Recognizing an acidic patch on a Methanosarcina FKBP-type isomerase

Carboxylates and hydrocarbon side chains make opposite demands on a binding partner: the first need compensation for any water they lose, while the second gain from being buried. The site considered here, on an FKBP-type peptidyl-prolyl cis-trans isomerase from Methanosarcina, presented both, with a glutamate-rich loop running between leucines and isoleucines. The binder was an antibody Fv. All structures and outcomes were computed, with each effect inferred by comparing predicted complexes, and nothing was measured.

Target sequence: MECGKEKKKILKIAPEEAYGEYKDYLVQKIPLLRLELSEPPEAGERIITPGGKEVKVLDSTETCAILDFNHELAGKTLILEIKLVSIVSKPEI

Starting Fv: VH: EVHLVESGGGLVQPGRSLRLSCAASGFTVSDYRMHWVRQAPGKGLEWVSDIKAGTDNTGYADSVKGRFTVSRDNAKNSLYLQMNSLRGEDTAIYYCAKRSYDAPGGPKTEPDVWGQGTTVTVSS VL: DIQMTQSPILLSASVGDRVTITCRASQSISSYLNWYQQRTNGSPRLLIYAASRLASGVPSRFSGSGSGTDFTLTINSLQPDDEADYYCQQRLTPRPWTFGAGTRLEIK

Co-folded model of the target and the binder:
């Protein structure tokens, strides 16, 4: 029986223990003039703000963008597969 | 860093097909509208095709409509151009491109608007 | 489609000169205009985005101006390495992207 081969665990990590809950107040309406973009943003795209933050575009108009400042995984339950690996130490002399 | 590498070009006879690939690294292909642009020998830049971020909504230049198909493989983080019924006028260097990072605090490396391209030659 | 008219087609100048290249859009594109440099056997390199913003790593002797329909790329104090083709591109609409026909800059 090998210790590591039979030791798989599936962990579910709730949002509050991972990247946090999705927060509606982090959805912001921002004037396009403040974003300094090379082209108009489109819904479904990601952009980088002047402050260097990567955000998702939820919607846009001719003058504004609706940006989601939440972490991509906010509000998500993480499912992790964890394997116990056998560690073999070989002394080198 | 953002990087695009085109491949799949070659010498083919008229009426044949080629499939071009564009391997992306440093960003997720489905998060951006992706484009194919070509440049015939001694000529300027011509838009060929695009695919909208996160969708199968595609567009084509009139000169290639019905013959070329753009697609994306999210698992391989890659863009493709299937070119059917090739003609002499399709001879060009083909580039894939995406919108650059747009903000003044963007990546320290130069935005990869264009790769080196892949050459398609359609000749009898 | 938005047509981009670029002039001159060919420009010849000397090291140290100031040159300008113009680009006119068939309709207003706000400030959504890029400029590219393409050296012989090279790929296009972004110089200017959003009409006037200098791309990372581009020397300050390059500058862009304009909005609406009329745009200008200016190169101050020409260097030998500036010999290239230059293209403008509108970025207001992505389908299709449209480009100017190009300007060949020759250094004497």
């Amino acid at each position: 029986m090998e210790c590591g081969k039979e030791k798989k665990k599936i962990l579910k990590i709730a949002p509050e223990e991972a990247y946090g809950e999705y927060k509606d107040y982090l959805v912001q309406k921002i004037p396009l003039l403040r974003l300094e973009l090379s082209e108009p943003p489109e819904a479904g795209e990601r952009i980088i703000t002047p402050g260097g933050k990567e955000v998702k575009v939820l919607d846009s108009t001719e003058t504004c963008a609706i940006l989601d400042f939440n972490h991509e995984l906010a509000g998500k339950t993480l499912i992790l597969e964890i394997k116990l690996v056998s560690i073999v130490s070989k002394p080198e002399i | 860093e953002v990087h695009l590498v085109e491949s799949g070009g070659g010498l083919v006879q008229p009426g044949r097909s080629l499939r071009l690939s564009c391997a992306a690294s440093g960003f997720t292909v489905s998060d951006y509208r992706m484009h194919w642009v070509r440049q015939a020998p001694g000529k300027g830049l011509e838009w060929v095709s695009d695919i909208k971020a996160g969708t199968d909504n595609t567009g084509y230049a009139d000169s290639v409509k019905g013959r070329f198909t753009v697609s994306r493989d999210n698992a391989k983080n890659s863009l493709y151009l299937q070119m059917n019924s090739l003609r002499g006028e399709d001879t060009a260097i083909y580039y894939c491109a995406k919108r650059s990072y747009d903000a003044p605090g963007g990546p320290k490396t130069e935005p990869d608007v264009w790769g080196q391209g892949t050459t398609v030659t359609v000749s009898s | 489609d938005i047509q981009m008219t670029q002039s001159p087609i060919l420009l010849s100048a000397s090291v140290g000169d100031r040159v300008t290249i113009t680009c006119r859009a068939s309709q207003s594109i706000s400030s959504y205009l890029n400029w590219y440099q393409q050296r012989t056997n090279g790929s296009p390199r972004l110089l200017i985005y959003a009409a006037s913003r200098l791309a990372s790593g581009v020397p300050s002797r390059f500058s862009g101006s304009g909005s609406g329909t009329d745009f200008t790329l200016t190169i101050n104090s020409l260097q030998p390495d500036d010999e290239a083709d230059y293209y403008c591109q509108q970025r207001l609409t992505p389908r299709p992207w449209t480009f100017g026909a190009g300007t060949r800059l020759e250094i004497k």

Numbering is sequential along each chain. Binder residues are marked VH or VL, and unmarked residues belong to the target. Each round altered the best design so far, called the parent.

Round 1 combined VH D31E/G105D with VL N34Q/Y49T. VH D31 lay against R46, hydrogen-bonded backbone to backbone, with the like charge of E54 nearby. VL Y49 rested on S38, while VH G105 and VL N34 only grazed P50 and S38, respectively. Judged against the parent, the set conferred greatly diminished predicted binding. No reliable complex emerged. Adding a carboxylate near an acidic surface may have hurt, but the four changes could not be separated.

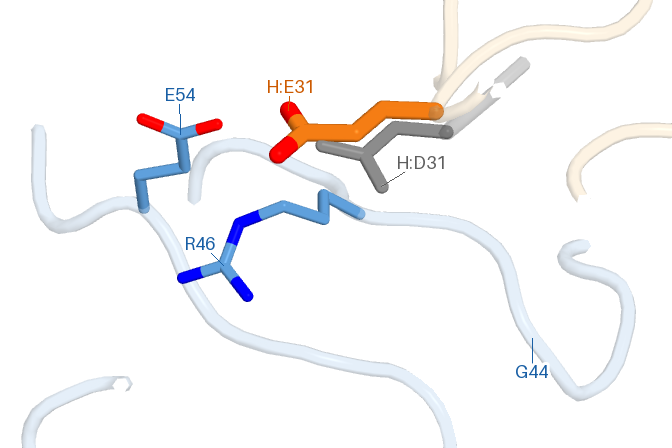
VH D31E near target G44, R46 and E54, with the old side chain gray, the new one orange and target residues blue. Here and below, any dashes link polar atoms that lie close in one sampled model; the description keeps to bonds found in a majority of the models.

Round 2 tried VH A103V/K108H, both in CDR-H3. The alanine sat against P50, and the lysine had no lasting contact. Carrying this pair, the binder was expected to attach less firmly. Its placement was uncertain, leaving no contacts to explain the loss.

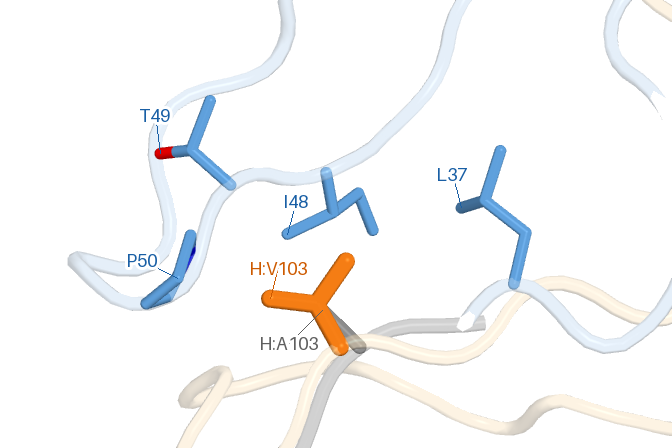
VH A103V with target L37, I48, T49 and P50.

Round 3 introduced VL Y32I/R91L. The tyrosine of CDR-L1 covered S38, E39 and P40, and the arginine of CDR-L3 lay along E39 in a salt bridge. In terms of predicted binding, the changes made the binder far inferior to the parent. The complex could not be modelled with confidence. Two aliphatic side chains presumably offered the E39 carboxylate nothing in place of its lost partner.

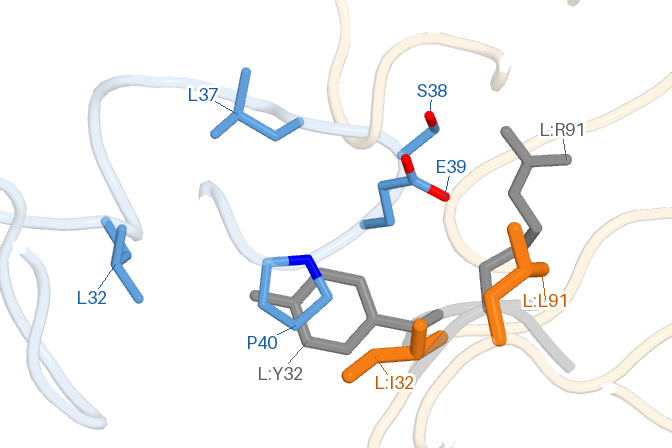
VL Y32I/R91L beside target S38, E39 and P40.

Round 4 made VH Y101R/P104W in CDR-H3. The tyrosine leaned on I48, and the proline on E36 and P50. The prediction for this pair was that binding went up. VH R101 kept the contact with I48, added R46 and formed a salt bridge with E54. VH W104 packed against L35, T49, P50 and F69 and hydrogen-bonded to the backbone of R34. An indole suits such a spot because it combines a broad nonpolar face with a hydrogen-bond donor. Together the gains apparently outweighed VH D31 losing its hold on R46, a departure that also took it away from E54. This variant became the parent.

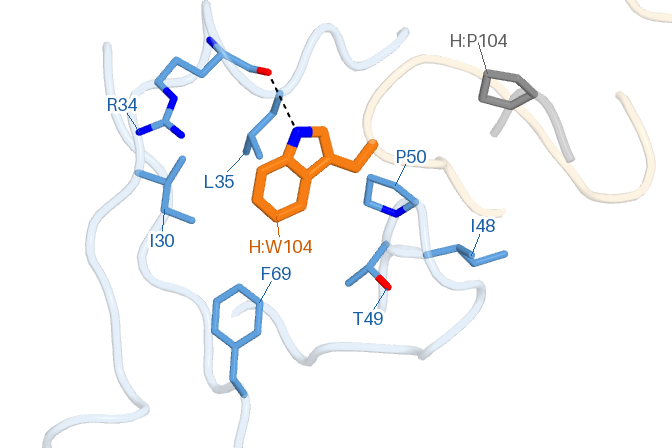
VH P104W among target I30, R34, L35, T49, P50 and F69.

Round 5 paired VH R99P with VL P94K. The arginine, in CDR-H3, bridged E39 and E45 and hydrogen-bonded to the backbone of P40, whereas the proline only brushed E42. For this variant, the modelled association was strongly disfavored relative to the parent. No dependable pose was found. The likely cost was the loss of one cation that served two glutamates, although proline could also have distorted the loop.

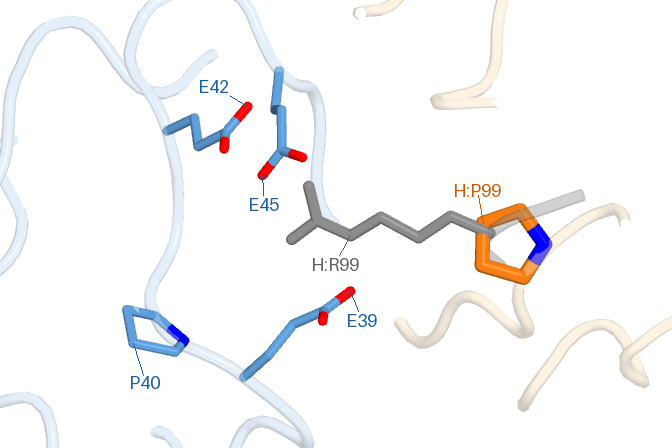
VH R99P facing target E39, P40, E42 and E45.

Round 6 tested VH R99L/A103D, replacing the same bridging arginine and an alanine now at the fringe of L35, L37 and I48. The model suggested that these changes left affinity much lower than before. It gave no convincing complex. Both substitutions looked mismatched, with hydrocarbon offered to carboxylates and a carboxylate offered to hydrocarbon.

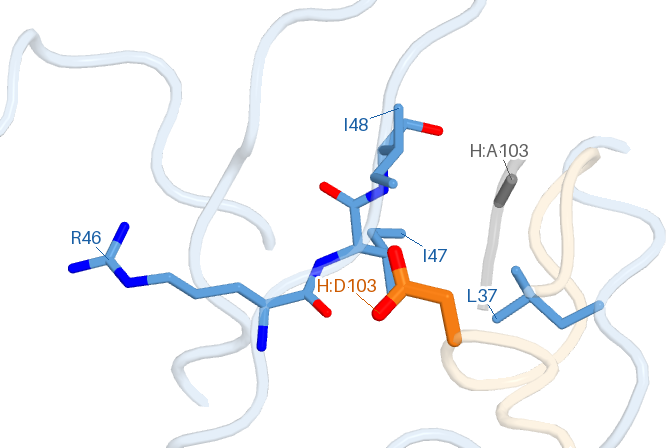
VH A103D near target L37, R46, I47 and I48.

Round 7 made VL Y32L/P94L, exchanging the ring over S38, E39 and P40 and the proline at the edge of E42. Judged against the parent, the two leucines conferred sharply diminished binding in the prediction. The binder had no well-defined position. Leucine may have been a poor substitute for a flat ring on this polar loop, though the second change could have contributed.

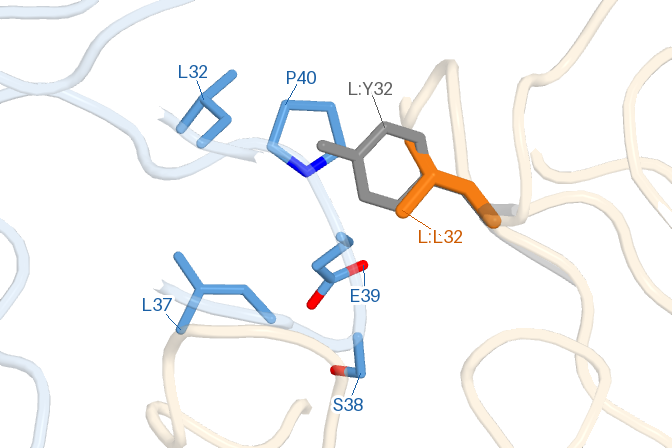
VL Y32L beside target S38, E39 and P40.

Round 8 examined VH R99Y/G106N. The arginine paired with E39 and E45, and the glycine made no consistent contact. With these changes, the binder was predicted to attach less firmly. VH N106 reached P50 and hydrogen-bonded to the backbone of T49, but VH Y99 found no stable partner. The new contacts seemingly could not repay two lost salt bridges.

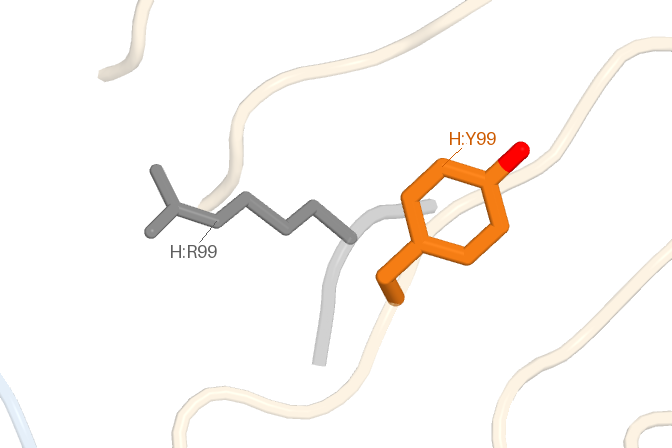
The side chains exchanged in VH R99Y.

Round 9 brought in VL Y32E/Y49H. The first tyrosine spanned S38 to P40, and the second, a framework residue, also met S38. In terms of binding, the pair presumably left the binder on par with the parent. VL E32 touched and hydrogen-bonded to S38, VL H49 disengaged, and the pose shifted. VH R99 let go of E39 and VH R101 of I48, while VH D31 returned to R46 and added a salt bridge. One set of contacts seemed to have been traded for another, and the parent was retained.

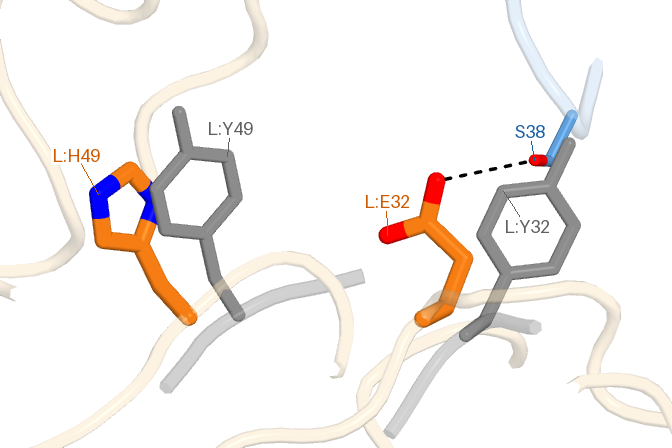
VL Y32E/Y49H with target S38.

Round 10 joined VH D102L to VL Y32T/Y49T/R91E. The aspartate lightly touched L37 and I48, the tyrosines lay on the loop around S38, and the arginine paired with E39. The computed verdict was that binding went down. No trustworthy pose resulted. Reversing the charge opposite E39 was a plausible cause, and the three VL changes obscured any effect of the leucine.

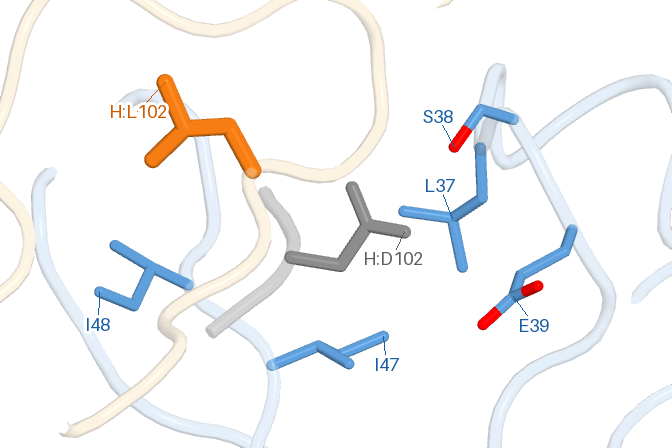
VH D102L among target L37, S38, E39, I47 and I48.

Round 11 combined VH K52L/R101L/G105I with VL Y32D. VH K52 skirted E42 and A43, and VH G105 skirted L35 and E36. VH R101 engaged R46, I48 and E54, while VL Y32 covered S38 to P40. For this binder, the predicted association was heavily disfavored relative to the parent. The pose was unresolved, but removing two cations and adding an anion probably suited the acidic surface poorly.

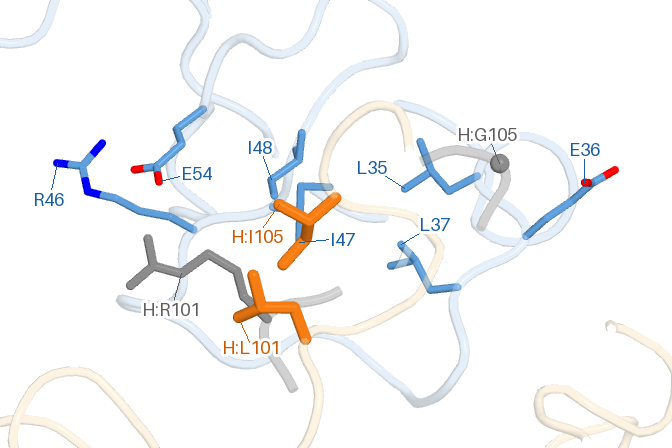
VH R101L/G105I near target L35, E36, R46, I48 and E54.

Round 12 tried VL Y32S/L92Y, altering the ring on S38, E39 and P40 and a leucine in marginal contact with P40. The model suggested that affinity ended up lower than before. VL S32 scarcely reached S38, which VL Y92 now packed against. The pose moved, costing the salt bridge from VL R53 to E36 and the packing of VL Y49 on S38 and VH R99 on E39. A ring supplied from a neighboring loop apparently did not stand in for the original.

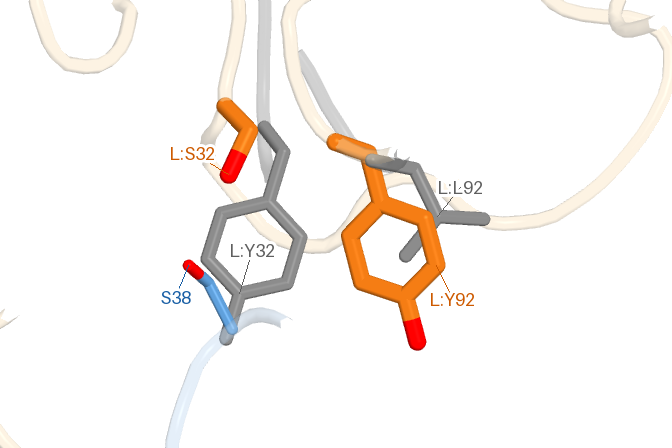
VL Y32S/L92Y with target S38.

Round 13 paired VH R99L with VL Y32R, changing the partner of E39 and E45 and the cover of S38 to P40. Judged against the parent, this conferred much weaker predicted binding. No credible complex formed in the model. A new arginine near the acidic loop did not rescue the variant, which suggested that the position of a charge mattered as well as its sign.

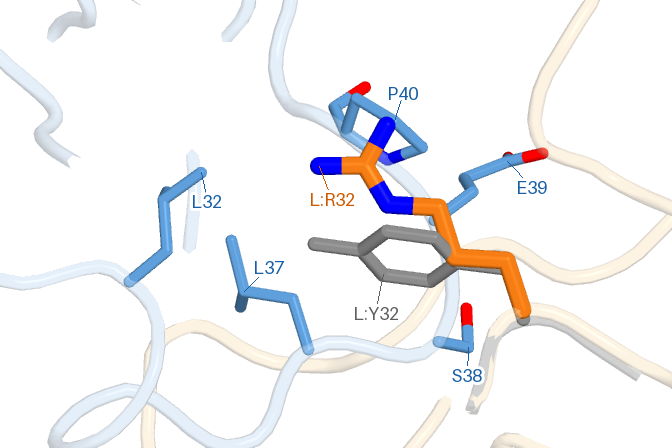
VL Y32R beside target S38, E39 and P40.

Round 14 made VH D102I with VL L92K. The aspartate made only glancing contact with L37 and I48, as did the leucine with P40. Carrying both changes, the binder was expected to attach more firmly. VH I102 nestled against L37, E39, E45 and I47 and formed a backbone-to-backbone hydrogen bond with I48, while VL K92 made a salt bridge with E62. VH R33 gained a salt bridge to E45, and VH K52 bonded to E42 and the backbone of A43. Removing a carboxylate probably let CDR-H3 settle between aliphatic and acidic groups, though the lysine may have shared the credit. The pair was carried forward.

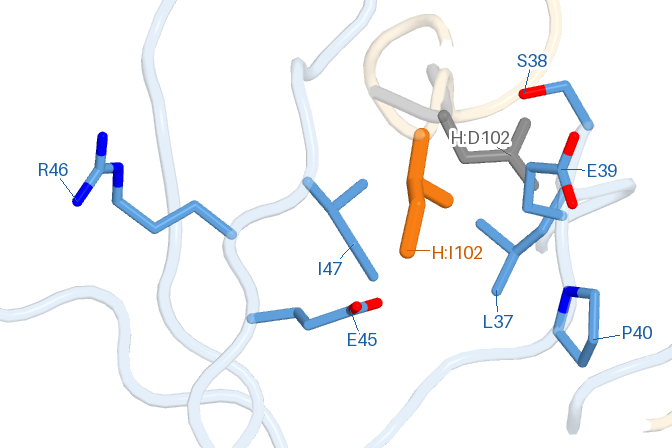
VH D102I among target L37, E39, E45 and I47.

Round 15 combined VH I102F/A103V/K108H with VL P94S. VH I102 held the contacts just described, VH A103 hydrogen-bonded to S38 through its backbone, VH K108 was unengaged, and VL P94 grazed E42. In terms of predicted binding, the set made the binder superior to the parent, and it was kept. VH F102 preserved the isoleucine's contacts and extended to P41, presumably filling the space more fully. VH V103 traded S38 for I48, VH H108 hydrogen-bonded to the backbone of S38, and VL S94 to E39. VH W104 also reached I30. The valine and histidine had fared poorly in round 2, so their effect may have depended on the remodelled loop, or been outweighed by the other changes.

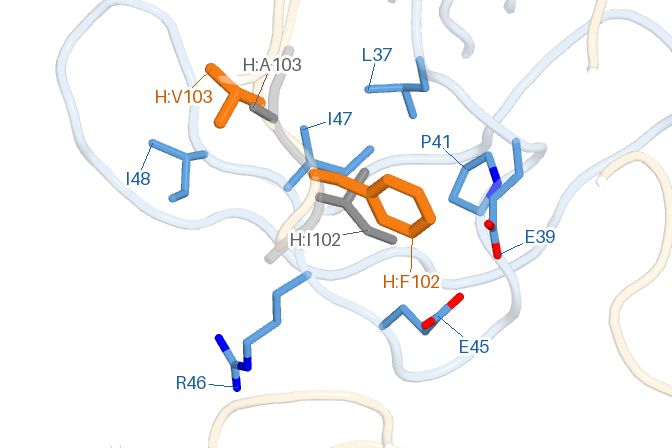
VH I102F/A103V among target L37, E39, P41, E45, I47 and I48.

That variant was the best overall, carrying VH Y101R/D102F/A103V/P104W/K108H and VL L92K/P94S. Its predicted binding was far better than that of the starting Fv, although the modelled interface was only moderately certain.

Final Fv: VH: EVHLVESGGGLVQPGRSLRLSCAASGFTVSDYRMHWVRQAPGKGLEWVSDIKAGTDNTGYADSVKGRFTVSRDNAKNSLYLQMNSLRGEDTAIYYCAKRSRFVWGGPHTEPDVWGQGTTVTVSS VL: DIQMTQSPILLSASVGDRVTITCRASQSISSYLNWYQQRTNGSPRLLIYAASRLASGVPSRFSGSGSGTDFTLTINSLQPDDEADYYCQQRKTSRPWTFGAGTRLEIK

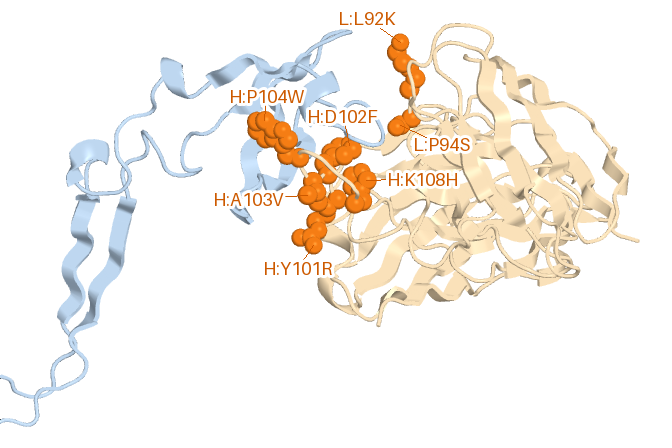
The final complex, with the target pale blue, the binder pale orange and side chains that differ from the start as orange spheres.

The predictions favored a nonpolar CDR-H3 core flanked by well-placed cations. The core called for a large hydrophobic residue at VH 102 against L37, P41 and I47, a tryptophan at VH 104 against I30, L35, P50 and F69, and backbone hydrogen bonds from both to I48. Around it, arginines at VH 99 and VL 91 met E39, VH R99 and VH R33 met E45, and VH R33 and VH K52 met E42. VL R53 and VL K92 answered E36 and E62. VH R101 still packed on I48, though its bridge to E54 did not persist. Tyrosine remained the preferred cover for S38 to P40 at VL 32, where no variant with a replacement did better than a tie. Since changes always came in groups, these preferences were inferences. The predictions argued against removing the cations facing E39 and E45, stripping the ring from VL 32 and, with round 9 as a neutral exception, adding carboxylates to the binding face.